# Substitutions in an antibody Fv against PTRHD1

The target is the putative peptidyl-tRNA hydrolase PTRHD1 from Culicidae.

Target sequence: MAAKLYMYIIVNGEIAKTWPKGALIAQCCHAVACTFHLYGSDSEYSEYFNDLDNMHKVVLEAPDATKLLGLGEALQQGDIKHKVWIEQPENIPTCIAVKPYRKEVVQKYVKKFKLLS

Starting Fv, with heavy (HC) and light (LC) chains each numbered sequentially: VH: DVQLQESGPSLVKPSQTLSLTCSVTGDSITLYNWSWIRKFPGNRLEYMGYVNKDGGTYYNPSLKSRISITRDTSKNQYYLDLNSVTTEDTATYYCANMGQGYWGQGTLVTVSA VL: DIVLTQSPATLSVTPGNSVSLSCRASQSVSFRLHWYQQKSHESPRLLIKAAKVRESGIPSRFSGSGSGTDFTLSINSVETEDFGMYFCQQTQSLPFTFGGGTKLEIK

Predicted starting complex, target first:
């Protein structure tokens, strides 16, 4: 049995502390939906959706927008498909959703970030 | 510490293939994208392409079918081949892990008859 | 290809003064704009990534600002070690592209 696919979601820790829960959840939904729109034809998405009851996600927090943007660029340079959500009109980076991958593909980029609690 | 080092000939004749090696120490080339960039006389930089963690490649369309980037994971090396060179390919060639900010020292390759 | 236009081509400055370097993109690159320094006979050195994120070990006198198409690198109180070439680079879309550079030189 092949290793499972996960979507990593990394939230801006400052907004996680200060924004209403519904607003934070909406940001993650934006990023996830956009990631599927952009990369949904990739084979990992076909495999990820083969088991609709087990679409695993890991939600992490970056300390602030600076660390979040740094992660977004590292993912871009590493050809790790993702979406950085920038909330308008405030121009605030709120979260990143990463396309489904095997865990080890993404872990190197995110190992310093903790689970959102 | 990750270090990158370019090696290869400093002089290549027109119409020949320019072949360079990047030797990587301190990290595995199977975990990142590994790029080639060149700097022309007059300070113009050009992104040439990469080999990714899975062995897939990207090549700048400006180089068309002249470019090939390959790797040898057992030696932790990746390579540039640029076919059918002209004097316009004279440049300093860099290997780089751009996502991590590591660049080699660069190697000047002159294309001259 | 996304064209990055840097201005001015050359900046002459007396050490201690502050300067700003401009990079303009032909289309939006969002936050994916990076600044490099390159001194003679050296490889490029990443200063600022993602428009405003200073790399580890880069002095606080360097800062970046902007988003979309207009970006600025600021150097407060230029030091003699800061003279050299500065390049912007975008990673929004392939091929990644570089600006033509700004030469920072002693006045």
């Amino acid at each position: 049995m092949a290793a499972k696919l996960y979507m990593y979601i990394i939230v801006n820790g400052e907004i996680a502390k200060t924004w209403p829960k519904g607003a934070l959840i909406a940001q993650c939904c934006h990023a996830v939906a956009c990631t599927f729109h952009l990369y949904g034809s990739d084979s990992e998405y076909s495999e990820y959706f083969n088991d609709l009851d087990n679409m695993h996600k890991v939600v992490l927090e970056a300390p602030d927008a600076t660390k979040l943007l740094g992660l977004g660029e590292a993912l871009q340079q590493g050809d790790i498909k993702h979406k950085v959500w920038i909330e308008q009109p405030e121009n605030i980076p709120t979260c990143i959703a990463v396309k489904p991958y095997r865990k080890e593909v993404v872990q190197k980029y995110v190992k310093k970030f903790k689970l959102l609690s | 510490d990750v270090q990158l080092q370019e090696s290869g000939p400093s002089l290549v004749k027109p119409s020949q293939t320019l072949s360079l090696t990047c030797s990587v120490t301190g990290d595995s080339i199977t975990l990142y994208n590994w790029s080639w960039i060149r700097k022309f006389p007059g300070n113009r930089l050009e992104y040439m392409g990469y080999v990714n963690k899975d062995g897939g490649t990207y090549y700048n369309p400006s180089l068309k079918s002249r470019i090939s980037i390959t790797r040898d994971t057992s030696k932790n090396q990746y390579y540039l081949d640029l076919n059918s060179v002209t004097t316009e390919d004279t440049a300093t060639y860099y290997c780089a892990n751009m996502g991590q900010g590591y660049w080699g020292q660069g190697t000047l390759v002159t294309v001259s008859a | 290809d996304i064209v990055l236009t840097q201005s001015p081509a050359t900046l002459s400055v007396t050490p201690g003064n502050s300067v700003s370097l401009s990079c303009r993109a032909s289309q939006s690159v969002s936050f994916r704009l990076h600044w490099y320094q390159q001194k003679s006979h050296e490889s490029p050195r990443l200063l600022i990534k993602a428009a405003k994120v200073r790399e580890s070990g880069i002095p606080s006198r360097f800062s970046g600002s902007g988003s979309g198409t207009d970006f600025t690198l600021s150097i407060n109180s230029v030091e003699t070690e800061d003279f050299g070439m500065y390049f912007c680079q975008q990673t929004q879309s392939l091929p990644f592209t570089f600006g033509g550079g700004t030469k920072l030189e002693i006045k």

All structures and binding effects here come from computation rather than measurement.

Trial 1. Would one expect HC K53S with LC R32Y to bind less well than the starting design, the first baseline? Yes, far weaker binding is predicted. In CDR-L1, LC R32 forms a salt bridge with target E73, hydrogen-bonds to target H82 and the G72 backbone, and rests against target Q76. HC K53, in CDR-H2, only grazes the target. The variant cannot be placed reliably, so the lost salt bridge is only a suspected cause. Both substitutions are dropped.

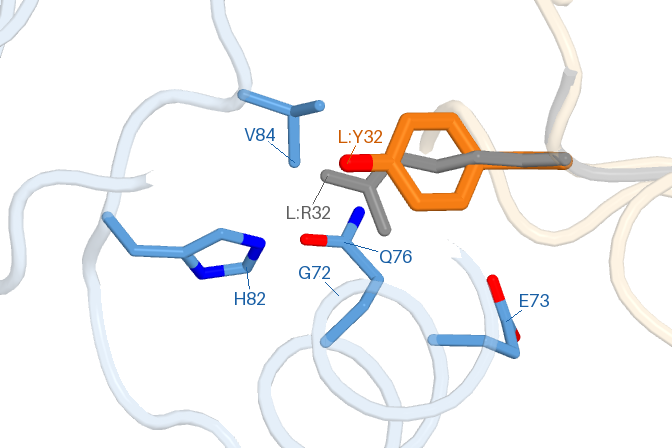
LC R32Y, laid onto the earlier pose near target G72, E73, Q76 and H82, with the old side chain gray, the new orange and target residues blue. These views use one predicted model apiece and draw its polar contacts as dashes; a bond that most other predictions lack is treated as absent in the text.

Trial 2. In the model, do HC Y50D, LC F31W and LC T91R together tighten or loosen the complex? They loosen it greatly and are discarded. Originally, HC Y50 hydrogen-bonds to target D79, LC F31 covers target L69, V84 and I86, and LC T91 hydrogen-bonds to target E73 and Q76. Aspartate might repel target D79, and the larger side chains might crowd the interface, but no dependable structure distinguishes these possibilities.

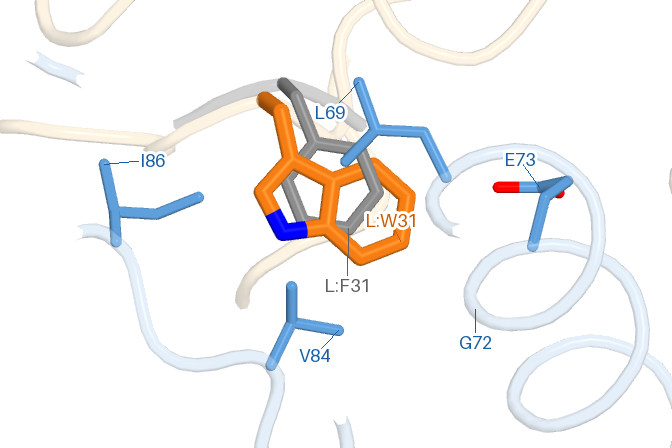
LC F31W beside target L69, V84 and I86.

Trial 3. Should I prioritize LC T91S when choosing binders to make? No, predicted binding falls, so the baseline stands. Serine at this CDR-L3 position could still hydrogen-bond to target E73, but lacks threonine's methyl group, which may orient the hydroxyl or help it sit against target Q77. The variant's own contacts are uncertain.

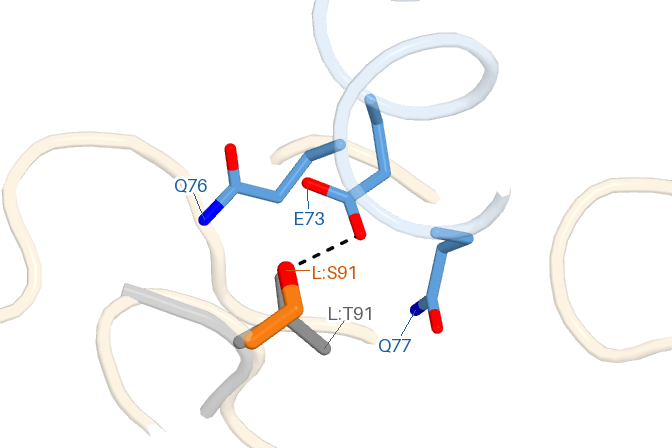
LC T91S beside target E73, Q76 and Q77.

Trial 4. If a binder differs from the baseline only by HC L31D, how does its affinity compare? Predicted affinity is higher. Leucine at this CDR-H1 position hardly reaches target K108, whereas aspartate lies against it and forms a salt bridge. Pairing opposite charges probably explains the gain, and HC L31D joins the baseline.

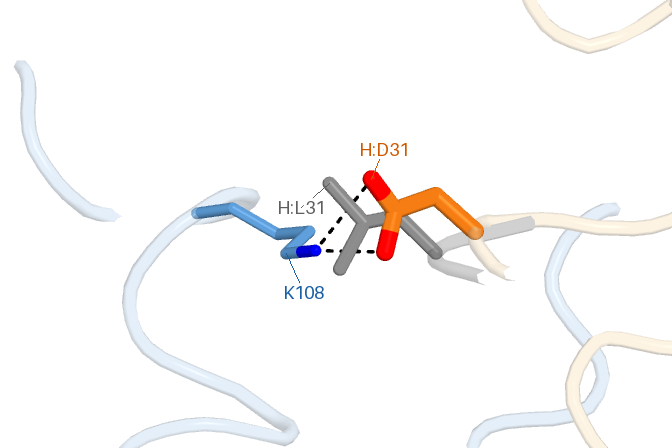
HC L31D beside target K108.

Trial 5. Is HC G99S likely to gain or lose affinity? Neither; predicted affinity holds. Glycine in CDR-H3 just brushes target Q77, while serine rests against target A74 and Q77. Nearby, HC N33 shifts its hydrogen bond from the backbone of target Q77 to that of G78. The small side chain seems tolerated without net benefit, and glycine stays.

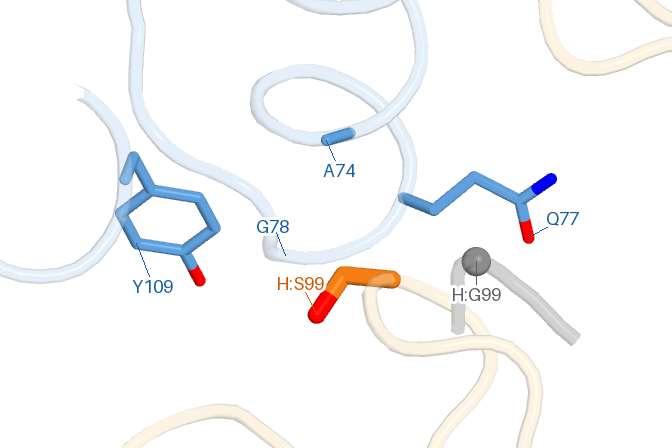
HC G99S near target A74, Q77 and G78.

Trial 6. How do HC G56S, LC R32Y and LC T91S together change binding? They sharply erode predicted binding, and none is kept. HC G56, in CDR-H2, has no lasting target contact, whereas LC R32 and T91 both engage target E73 and Q76. Disturbing that polar cluster is a plausible cause, especially as LC T91S alone is unfavorable, but the model settles on no reliable arrangement.

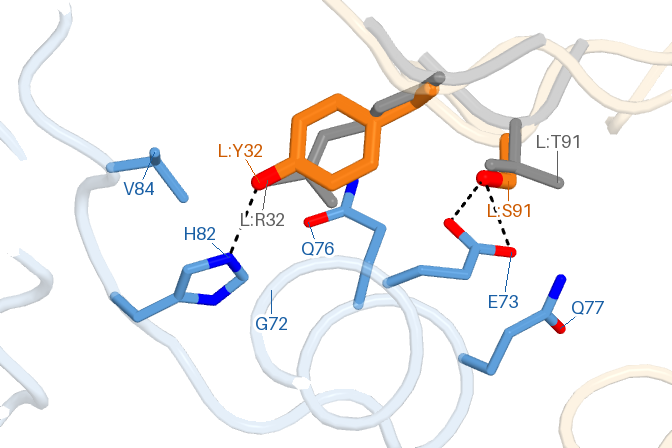
LC R32Y and LC T91S near target E73, Q76, Q77 and H82.

Trial 7. Would one anticipate weaker binding from HC N33K with LC F96R? Yes, weaker binding is predicted, and the baseline stands. In CDR-H1, HC N33 hydrogen-bonds to the target Q77 backbone and touches target G78; lysine instead leans on target D79 without a salt bridge. Either residue at LC position 96, in CDR-L3, only skims target Q77. New hydrogen bonds appear elsewhere, but losses, including the bond from LC T91 to target E73, may outweigh them.

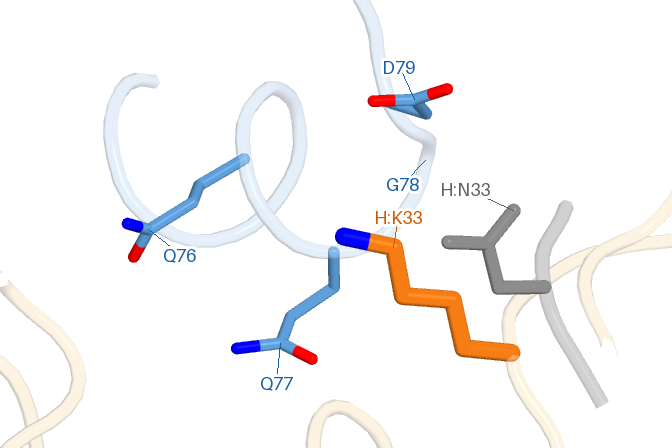
HC N33K beside target Q77, G78 and D79.

Trial 8. Does HC N33L with LC Q92E tighten or loosen the modelled complex? The pair tightens it, and both enter the baseline. Replacing asparagine's contacts, leucine lies against target Q77 and D79 and makes a backbone-to-backbone hydrogen bond with Q77. HC N52 also gains a hydrogen bond to target D79. LC position 92 scarcely meets target Q76 before or after. The contacts suggest that leucine fits this surface better, although neither substitution is tested alone.

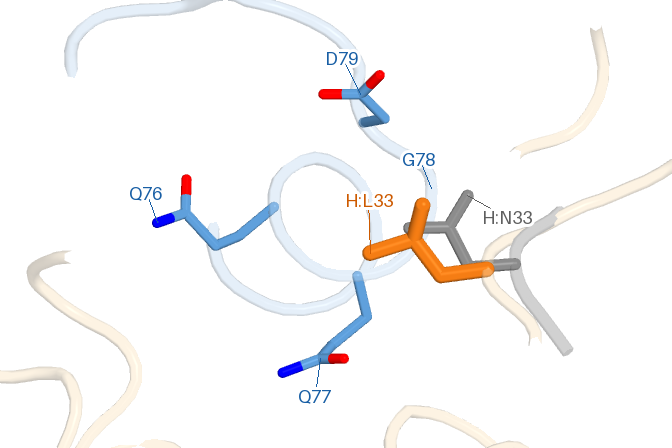
HC N33L beside target Q77, G78 and D79.

Trial 9. Should I give HC K53Y priority? There is no particular reason to, as predicted binding is about the same. Lysine rests on target I80, and tyrosine on target V105 instead. HC Y50 gains a hydrogen bond to target D79, while HC L33 loses its backbone-to-backbone bond and packing with target Q77. Such exchanges may cancel out, and lysine stays.

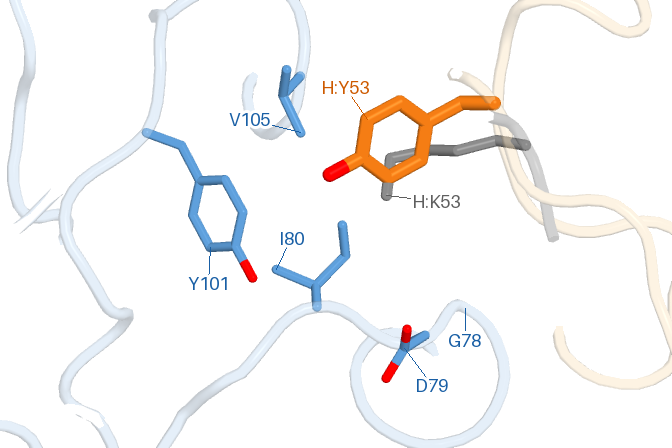
HC K53Y near target D79, I80 and V105.

Trial 10. Imagine adding HC Y32W, HC K53Y and LC F96R to the baseline: how would affinity compare? Predicted affinity is comparable, and none is adopted. Tryptophan in CDR-H1 keeps tyrosine's contact with target Y109 and adds K108, while HC Y53 again trades target I80 for V105. LC R96 now hydrogen-bonds to target Q77, which phenylalanine hardly reaches. However, HC L33 and N52 lose hydrogen bonds to target Q77 and D79, respectively, perhaps offsetting the additions.

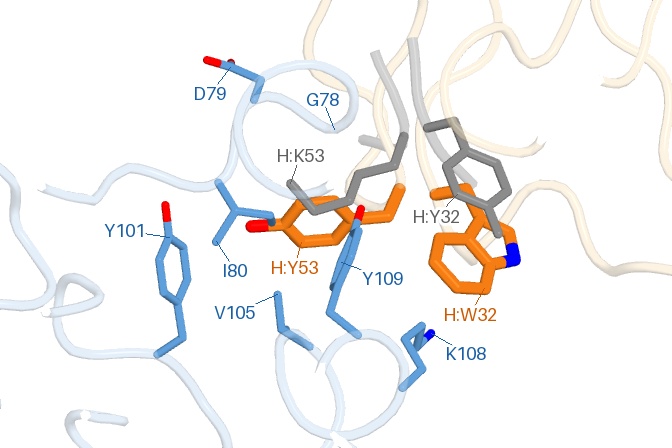
HC Y32W and HC K53Y near target I80, V105, K108 and Y109.

Trial 11. Is LC R32Y alone likely to gain or lose affinity? It is predicted to lose affinity, so arginine remains. Tyrosine still touches target E73 and Q76 and hydrogen-bonds to target H82. It lacks the salt bridge to target E73 and the bond to the G72 backbone, suggesting that arginine's charge and multiple hydrogen-bond donors matter more than bulk.

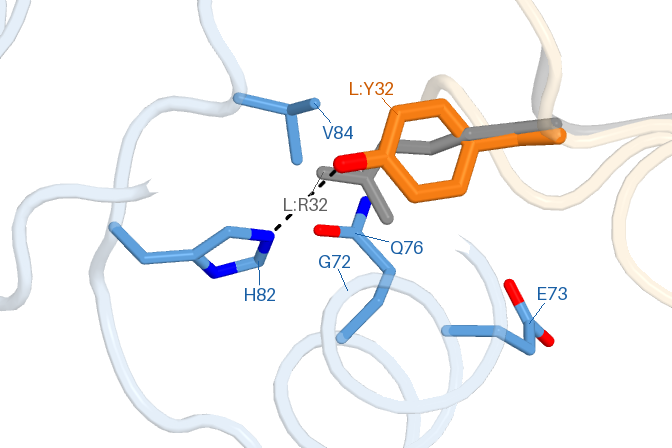
LC R32Y beside target G72, E73, Q76 and H82.

Trial 12. What does LC K52R do to binding? It leaves predicted binding essentially as is. In CDR-L2, arginine lies against target L69, which lysine only grazes, while LC F31 loses contact with target V84. Swapping one positive side chain for another beside a leucine apparently offers little, and the baseline is unchanged.

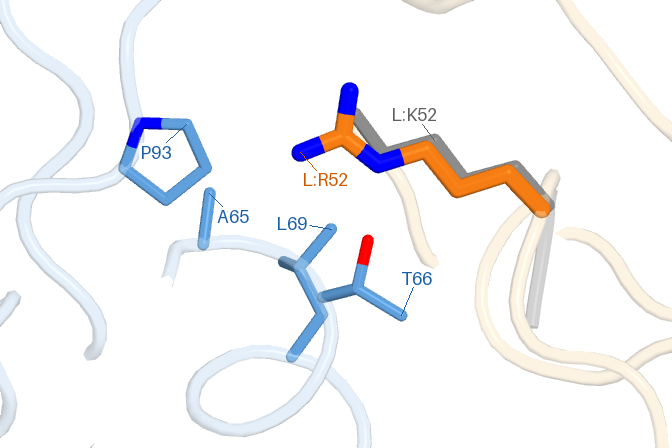
LC K52R near target T66, L69 and P93.

Trial 13. Would one expect LC K52I to bind less well than the baseline? No, better binding is predicted, and it is carried forward. Isoleucine turns lysine's glancing contact with target L69 into close packing. Since arginine also reaches that residue without benefit, isoleucine's nonpolar character probably matters. Shifts elsewhere may contribute: HC K53 gains a salt bridge with target D79 and HC G99 a backbone hydrogen bond to target Q77, although LC H34 loses its bond to target E73.

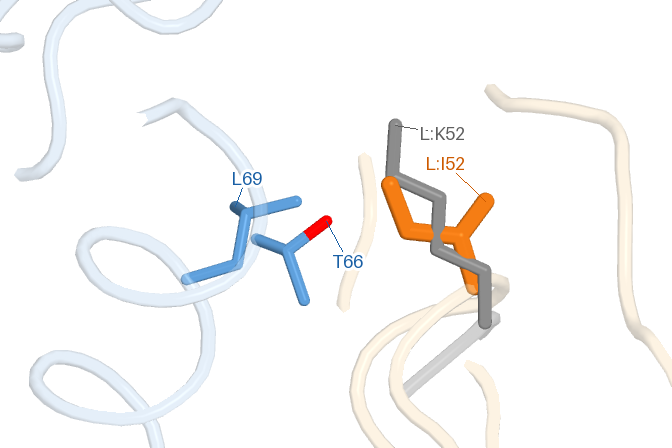
LC K52I beside target T66 and L69.

Trial 14. On this new baseline, does LC R32Y tighten or loosen the modelled complex? It loosens it greatly and is discarded. Tyrosine keeps the packing against target Q76 and the bond to target H82, but gives up the salt bridge to target E73 and hydrogen bonds to target G72 and Q76. HC K53 also loses its salt bridge to target D79, which may deepen the loss.

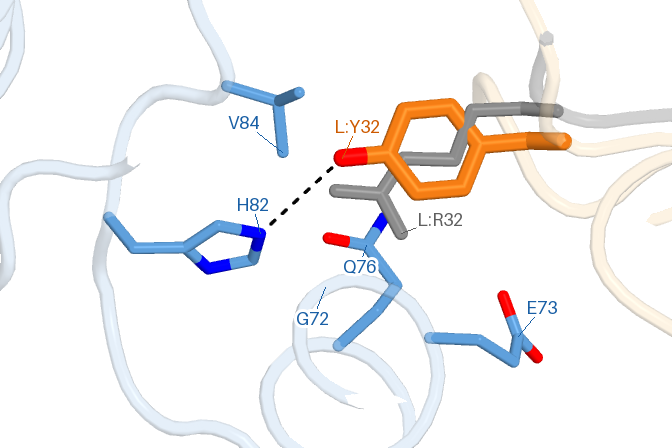
LC R32Y among target G72, E73, Q76, H82 and V84.

Trial 15. Should I prioritize a binder combining HC Q100R, LC H34K and LC L94K? Yes, predicted binding rises, and all three are kept. Where histidine in CDR-L1 merely touches target E73, LC K34 forms a salt bridge. HC R100, in CDR-H3, settles against target Q77, which glutamine only brushes. LC position 94 has no persistent contact either way. HC K53 loses its salt bridge and LC R32 its bond to target Q76. A second positive partner for target E73 plausibly outweighs these losses, but its contribution is not isolated.

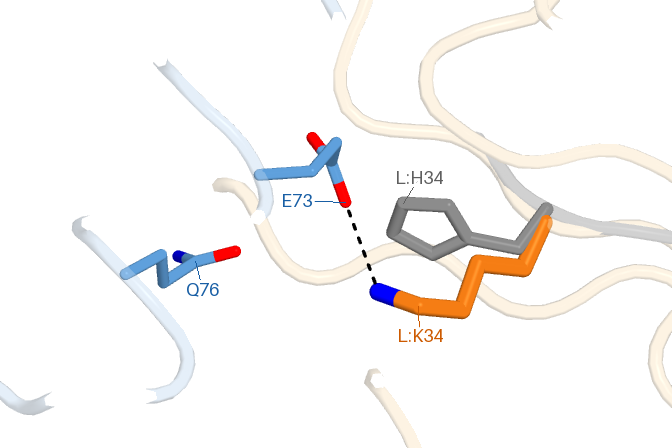
LC H34K beside target E73 and Q76.

The best design overall carries HC L31D, N33L and Q100R with LC H34K, K52I, Q92E and L94K. It is predicted to bind far better than the start, with a confidently modelled interface.

Final sequence: VH: DVQLQESGPSLVKPSQTLSLTCSVTGDSITDYLWSWIRKFPGNRLEYMGYVNKDGGTYYNPSLKSRISITRDTSKNQYYLDLNSVTTEDTATYYCANMGRGYWGQGTLVTVSA VL: DIVLTQSPATLSVTPGNSVSLSCRASQSVSFRLKWYQQKSHESPRLLIKAAIVRESGIPSRFSGSGSGTDFTLSINSVETEDFGMYFCQQTESKPFTFGGGTKLEIK

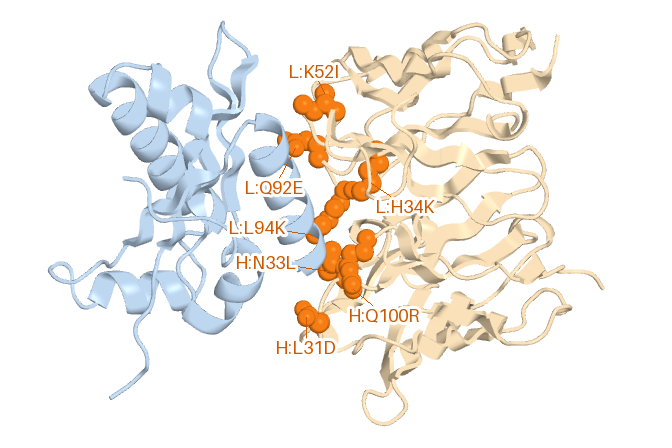
The whole final complex, with the target pale blue, the binder pale orange and side chains that differ from the start as orange spheres.

The predictions favor positive side chains around target E73: arginine at LC 32, which also reaches target G72, Q76 and H82, and probably lysine at LC 34. Beside them, LC 91 prefers threonine. Target K108 favors an acidic partner at HC 31. Target L69 suits nonpolar neighbors, namely isoleucine at LC 52 alongside LC F31 and A50. Along target Q77 to D79, the favored design uses leucine at HC 33 and arginine at HC 100, each tested only in combination, with hydrogen bonds from HC N52, N97 and G99.

The predictions argue against LC R32Y and LC T91S, and less specifically against the combinations containing HC N33K or HC Y50D, LC F31W and LC T91R. Extra contact alone, as with HC G99S or LC K52R, brings no clear predicted gain. The model tends to reward matching each patch's charge or nonpolar character while preserving the network around target E73.